Biochemist: The target is the transposon-transfer assisting protein from Bacillota.

Target sequence: MRNVNLEENELTITAIFQQHTKEETIQTLKEALEVLEQEESDSENDEIIEIINSTVGKLQQIEDKYYYSLDLNYYLNNLEDDAYEA

Starting minibinder: SSQREKVNKLFRKLMKALKKIKKKDKEEIEELLKKTKDPEFVKRILKEYAIQEAKMKEGEKLGDSFKGNLLYYKAAGFAIGLLAEAKRKAAQ

Structural biologist: All structures and substitution effects here are computational predictions, not measurements.

Biochemist: I'm tempted to drop p.Leu14Val + p.Phe66Met. Would I miss a better binder?

Structural biologist: No, predicted binding declines. Originally, binder Leu14 touches target Phe17, and binder Phe66 meets target Leu79 and Glu80. The variant has no reliable pose to explain the loss, so the starting design remains the incumbent.

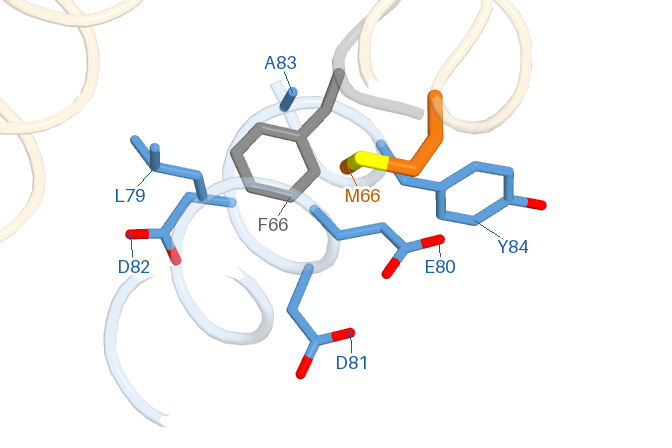
Substitution p.Phe66Met near target Leu79 and Glu80, with the old side chain gray, the new orange and target residues blue. Throughout, dashed lines are the polar contacts of just the one model drawn; some don't hold up in repeat predictions, and the text doesn't count them.

Biochemist: With p.Ile21Phe + p.Ile80Tyr, would binding remain the same?

Structural biologist: No, it is predicted to fall sharply. Binder Ile21 contacts target Val35 and Leu36; binder Ile80 nestles among target Phe17, Thr28, Glu31 and Ala32. Aromatic rings may be too bulky, but this variant cannot be placed confidently.

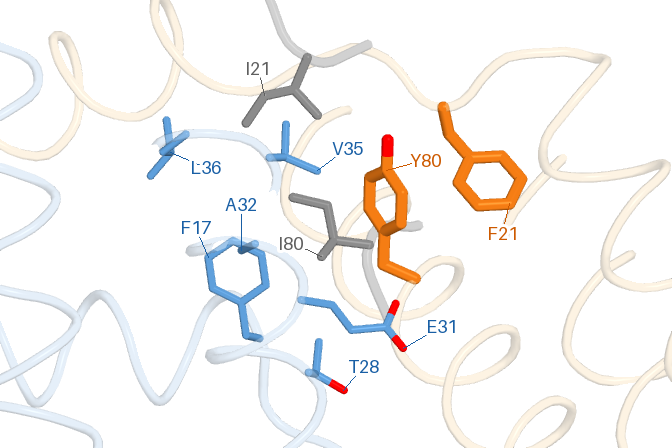
Substitutions p.Ile21Phe + p.Ile80Tyr with target Phe17, Ala32, Val35 and Leu36.

Biochemist: In which direction does p.Leu83Lys push binding?

Structural biologist: Nowhere much, by prediction. Like leucine, lysine rests against target Glu31, and it adds a salt bridge without evident benefit.

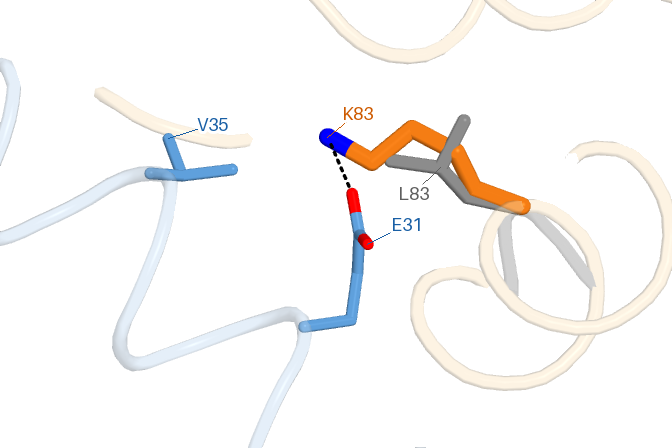
Substitution p.Leu83Lys beside target Glu31 and Val35.

Biochemist: Would dropping p.Ile80Val mean missing a better binder?

Structural biologist: Yes, keep it; predicted binding improves, making this the incumbent. Valine, on binder helix 3, touches the same four target residues with one carbon fewer. It may fit more comfortably, though the contacts don't establish why.

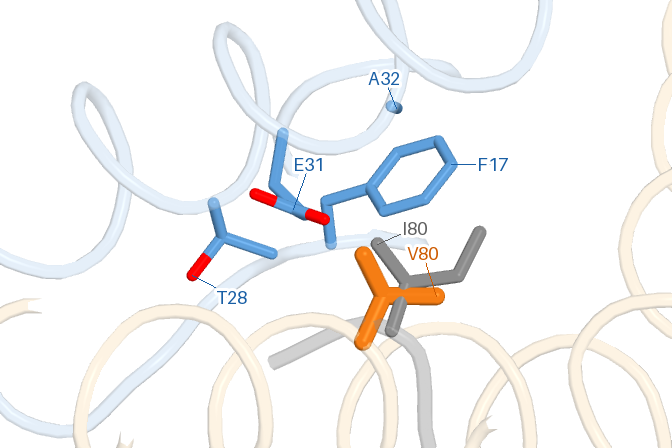
Substitution p.Ile80Val among target Phe17, Thr28, Glu31 and Ala32.

Biochemist: If only p.Tyr73Ala + p.Phe78Gln differed from that incumbent, would binding hold steady?

Structural biologist: No, modelled binding rises greatly, and both carry forward. Alanine preserves tyrosine's contact with target Ile16. Where phenylalanine leans on target Gln19, glutamine hydrogen-bonds to the backbone of target Ile16 and Gln18. Satisfying backbone groups or relieving crowding could help; neither substitution is isolated.

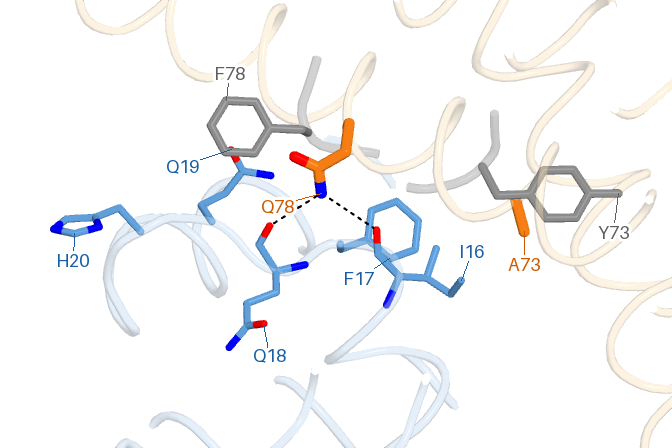
Substitutions p.Tyr73Ala + p.Phe78Gln near target Ile16, Gln18 and Gln19.

Biochemist: Which way does p.Leu10Ala + p.Lys24Glu move binding?

Structural biologist: Downward, in the prediction. On binder helix 1, position 10 loses target Asn9 and only grazes target Ile48. Position 24 retains target Val35 but loses a hydrogen bond to target Gln38 and a salt bridge to target Glu39. Reduced packing or charge repulsion could be responsible.

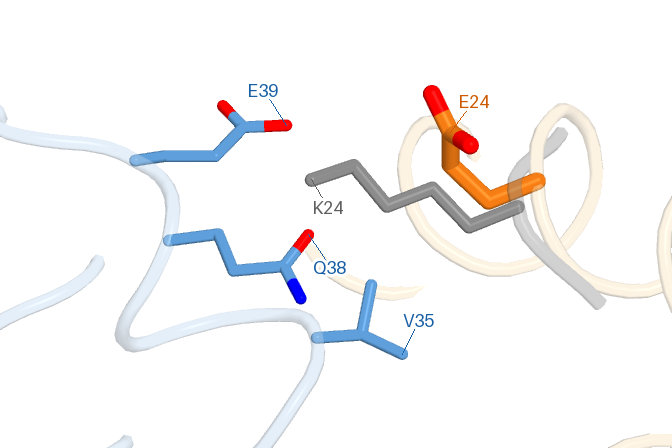
Substitution p.Lys24Glu with target Val35, Gln38 and Glu39.

Biochemist: Would I lose a better binder by skipping p.Ile21Lys + p.Gln78Met?

Structural biologist: No, drop it; predicted binding is far weaker. Isoleucine reaches target Ala32, Val35 and Leu36, whereas lysine keeps only Val35. Methionine forfeits glutamine's backbone hydrogen bonds. Both that loss and placing charge on a hydrophobic patch are plausible costs.

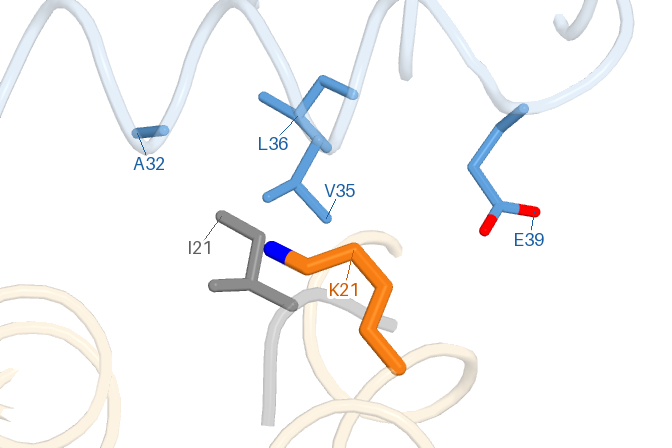
Substitution p.Ile21Lys beside target Ala32, Val35 and Leu36.

Biochemist: Would p.Arg4Glu + p.Ala17Leu leave binding unchanged?

Structural biologist: Yes, approximately, as modelled. Binder position 4 trades target Ala83 for the like-charged target Asp82. Leucine keeps alanine's contacts with target Leu36 and Ile48 and adds target Asn45. The effects may be small or may cancel.

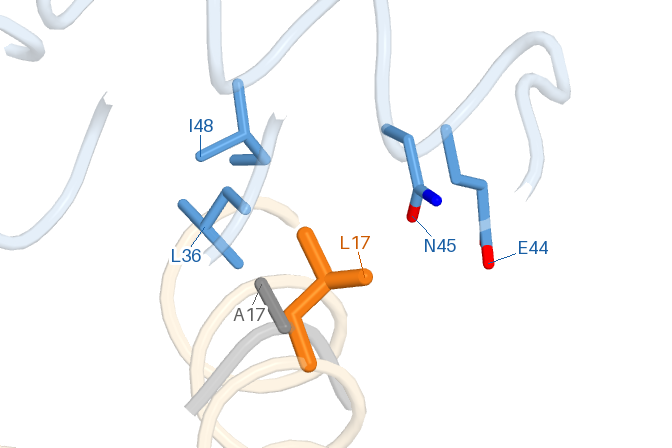
Substitution p.Ala17Leu among target Leu36, Asn45 and Ile48.

Biochemist: Where does p.Gln3Val take binding?

Structural biologist: Predicted binding stays put. The incumbent's glutamine has no consistent partner, while valine touches target Glu8 and Leu79. Packing so near the binder's terminus may contribute little.

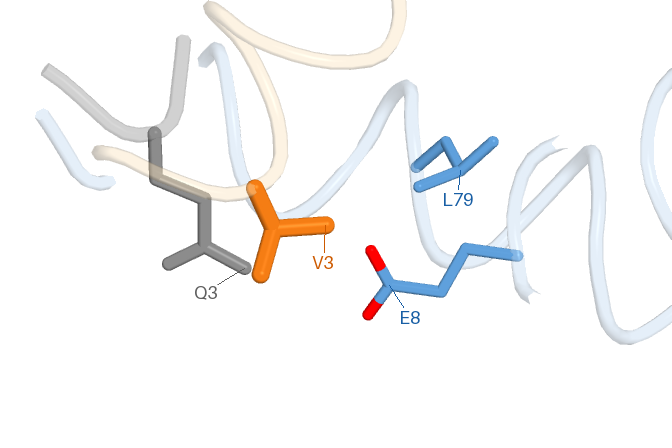
Substitution p.Gln3Val near target Glu8 and Leu79, with the old binder overlaid on the new pose.

Biochemist: Suppose I omit p.Ala17Val. Am I missing an improvement?

Structural biologist: No, it is expected to bind about equally. Like leucine, valine adds target Asn45 to alanine's partners, suggesting this position has room for bulk without rewarding it.

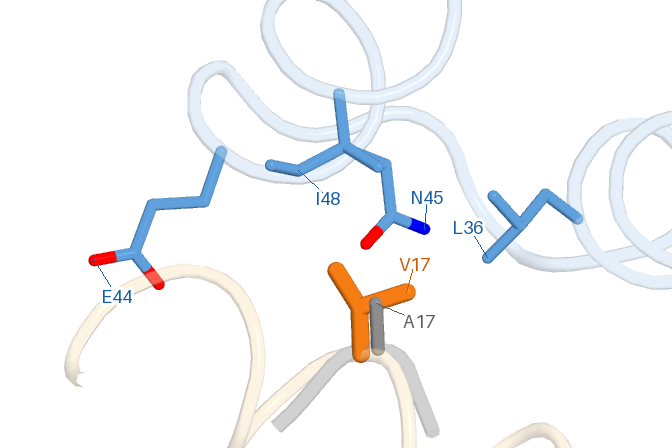
Substitution p.Ala17Val with target Leu36, Asn45 and Ile48.

Biochemist: Does binding stay the same with p.Ala17Gly + p.Lys20Arg?

Structural biologist: Yes, computed binding is similar. Glycine loses target Ile48 and merely brushes target Leu36. Arginine contacts target Glu39, replacing lysine's salt bridge to target Asp42 and hydrogen bond to target Asn45. Those links appear replaceable.

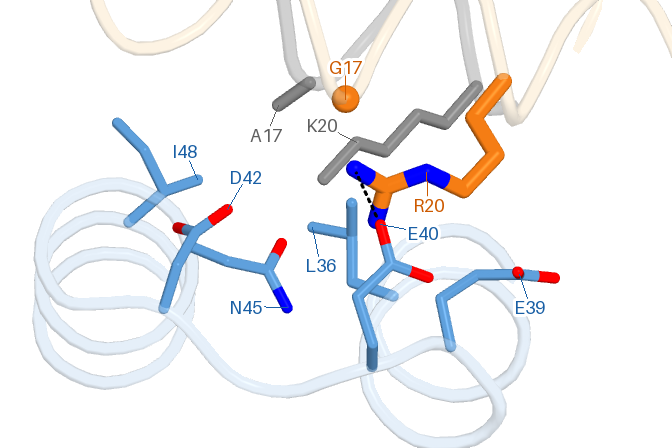
Substitutions p.Ala17Gly + p.Lys20Arg near target Leu36, Glu39, Asp42 and Asn45.

Biochemist: In which direction does p.Lys24Leu shift binding?

Structural biologist: Neither, appreciably, in the prediction. Leucine gives up lysine's contacts with target Val35, Gln38 and Glu39, so they seem dispensable. The earlier decline with p.Leu10Ala + p.Lys24Glu therefore more likely reflects the shortened leucine or the added negative charge.

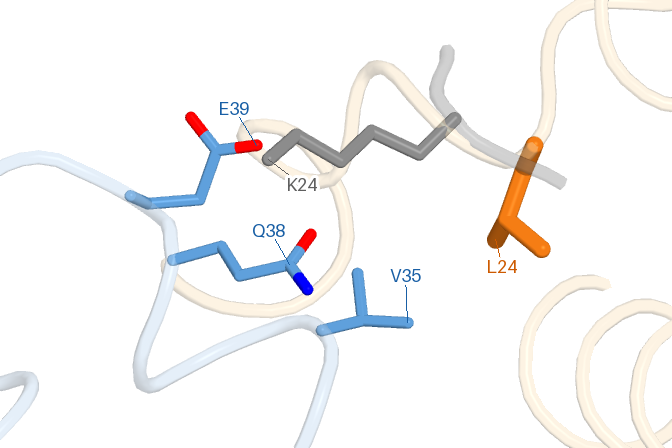
Substitution p.Lys24Leu beside target Val35, Gln38 and Glu39.

Biochemist: Would cutting p.Leu14Ile from the panel cost me a better binder?

Structural biologist: No, predicted binding is about the same. Isoleucine retains target Ile13 and Ile16 while losing target Ile48. A similarly sized hydrophobic residue apparently suffices.

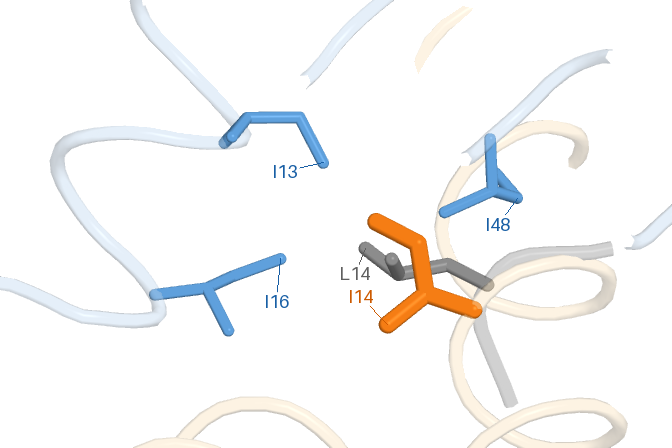
Substitution p.Leu14Ile among target Ile13, Ile16 and Ile48.

Biochemist: Would a variant with p.Lys6Arg + p.Phe11Leu match the incumbent?

Structural biologist: No, it is predicted to bind better and becomes the incumbent. Arginine forms a salt bridge with target Glu8, where lysine has no stable partner. Leucine contacts target Ile16 instead of phenylalanine's partner, target Thr12. Charge pairing, a better hydrophobic fit or both could contribute.

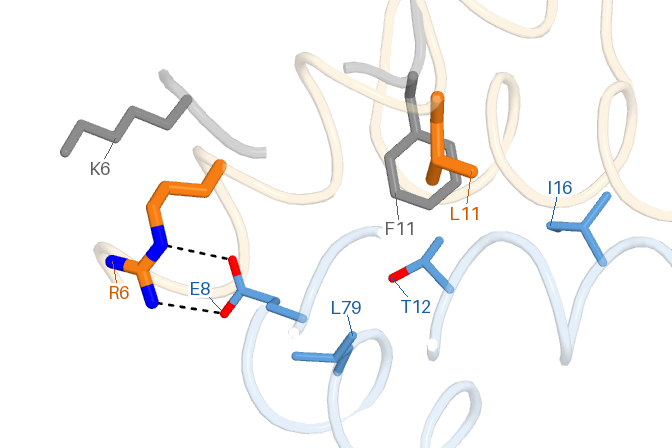
Substitutions p.Lys6Arg + p.Phe11Leu with target Glu8, Thr12 and Ile16.

Biochemist: Which way does p.Leu70Arg + p.Leu83Gly send binding?

Structural biologist: Steeply downward, as modelled. Arginine keeps leucine's contact with target Leu76, hydrogen-bonds to its backbone and forms a salt bridge with target Glu80. Glycine loses target Glu31. Contacts alone don't explain the large drop; glycine may destabilize binder helix 3, or arginine may be costly to bury.

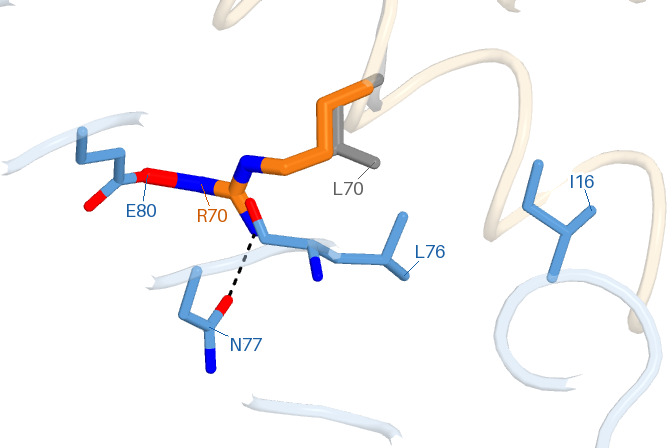
Substitution p.Leu70Arg near target Leu76 and Glu80.

Biochemist: If I set aside p.Ala84Lys, do I overlook a better binder?

Structural biologist: No, expected binding barely changes. Lysine keeps alanine's contact with target Glu31 and adds target Gln27, a hydrogen bond to target Thr28 and a salt bridge to target Glu24. The cost of shedding water and immobilizing lysine may offset these.

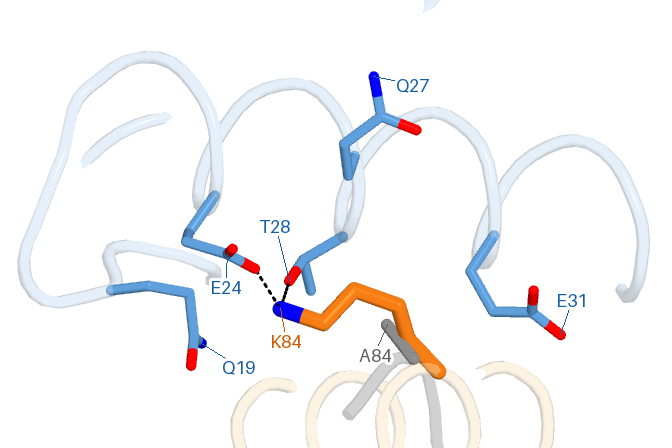
Substitution p.Ala84Lys beside target Glu24, Gln27, Thr28 and Glu31.

Biochemist: Which design ranks best overall?

Structural biologist: The one carrying p.Lys6Arg + p.Phe11Leu + p.Tyr73Ala + p.Phe78Gln + p.Ile80Val. It has a confidently modelled interface and far better predicted binding than the start.

Its sequence: SSQRERVNKLLRKLMKALKKIKKKDKEEIEELLKKTKDPEFVKRILKEYAIQEAKMKEGEKLGDSFKGNLLYAKAAGQAVGLLAEAKRKAAQ

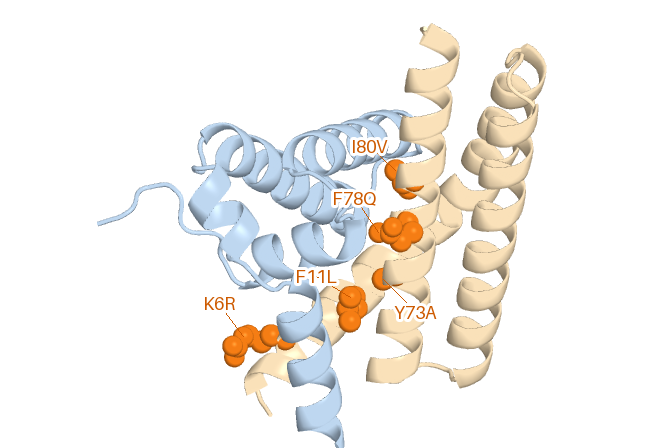
The whole final complex, with the target pale blue, the binder pale orange and side chains differing from the start as orange spheres.

Biochemist: What does this target want from a binder?

Structural biologist: The predictions favor moderately sized hydrophobic side chains on helices 1 and 3. Binder Leu11, Leu14 and Ala73 gather around target Ile16, binder Ile21 covers target Val35 and Leu36, and binder Phe66 and Leu70 meet target Leu79 and Leu76, respectively. The clearest individual preference is valine over isoleucine at binder position 80, beside target Phe17.

Favored polar partners are binder Gln78, bonding to the target backbone, and binder Arg6, pairing with target Glu8, although each gain comes with a second substitution. Binder positions 3, 17, 24, 83 and 84 tolerate some change, and extra salt bridges at 83 or 84 bring no clear predicted benefit.

As for what to avoid, the predictions disfavor aromatics at binder positions 21 and 80, Lys21 with Met78, and Arg70 with Gly83. Less severe are Val14 with Met66, and Ala10 with Glu24. Each warning applies to the pair, since neither member is assessed alone.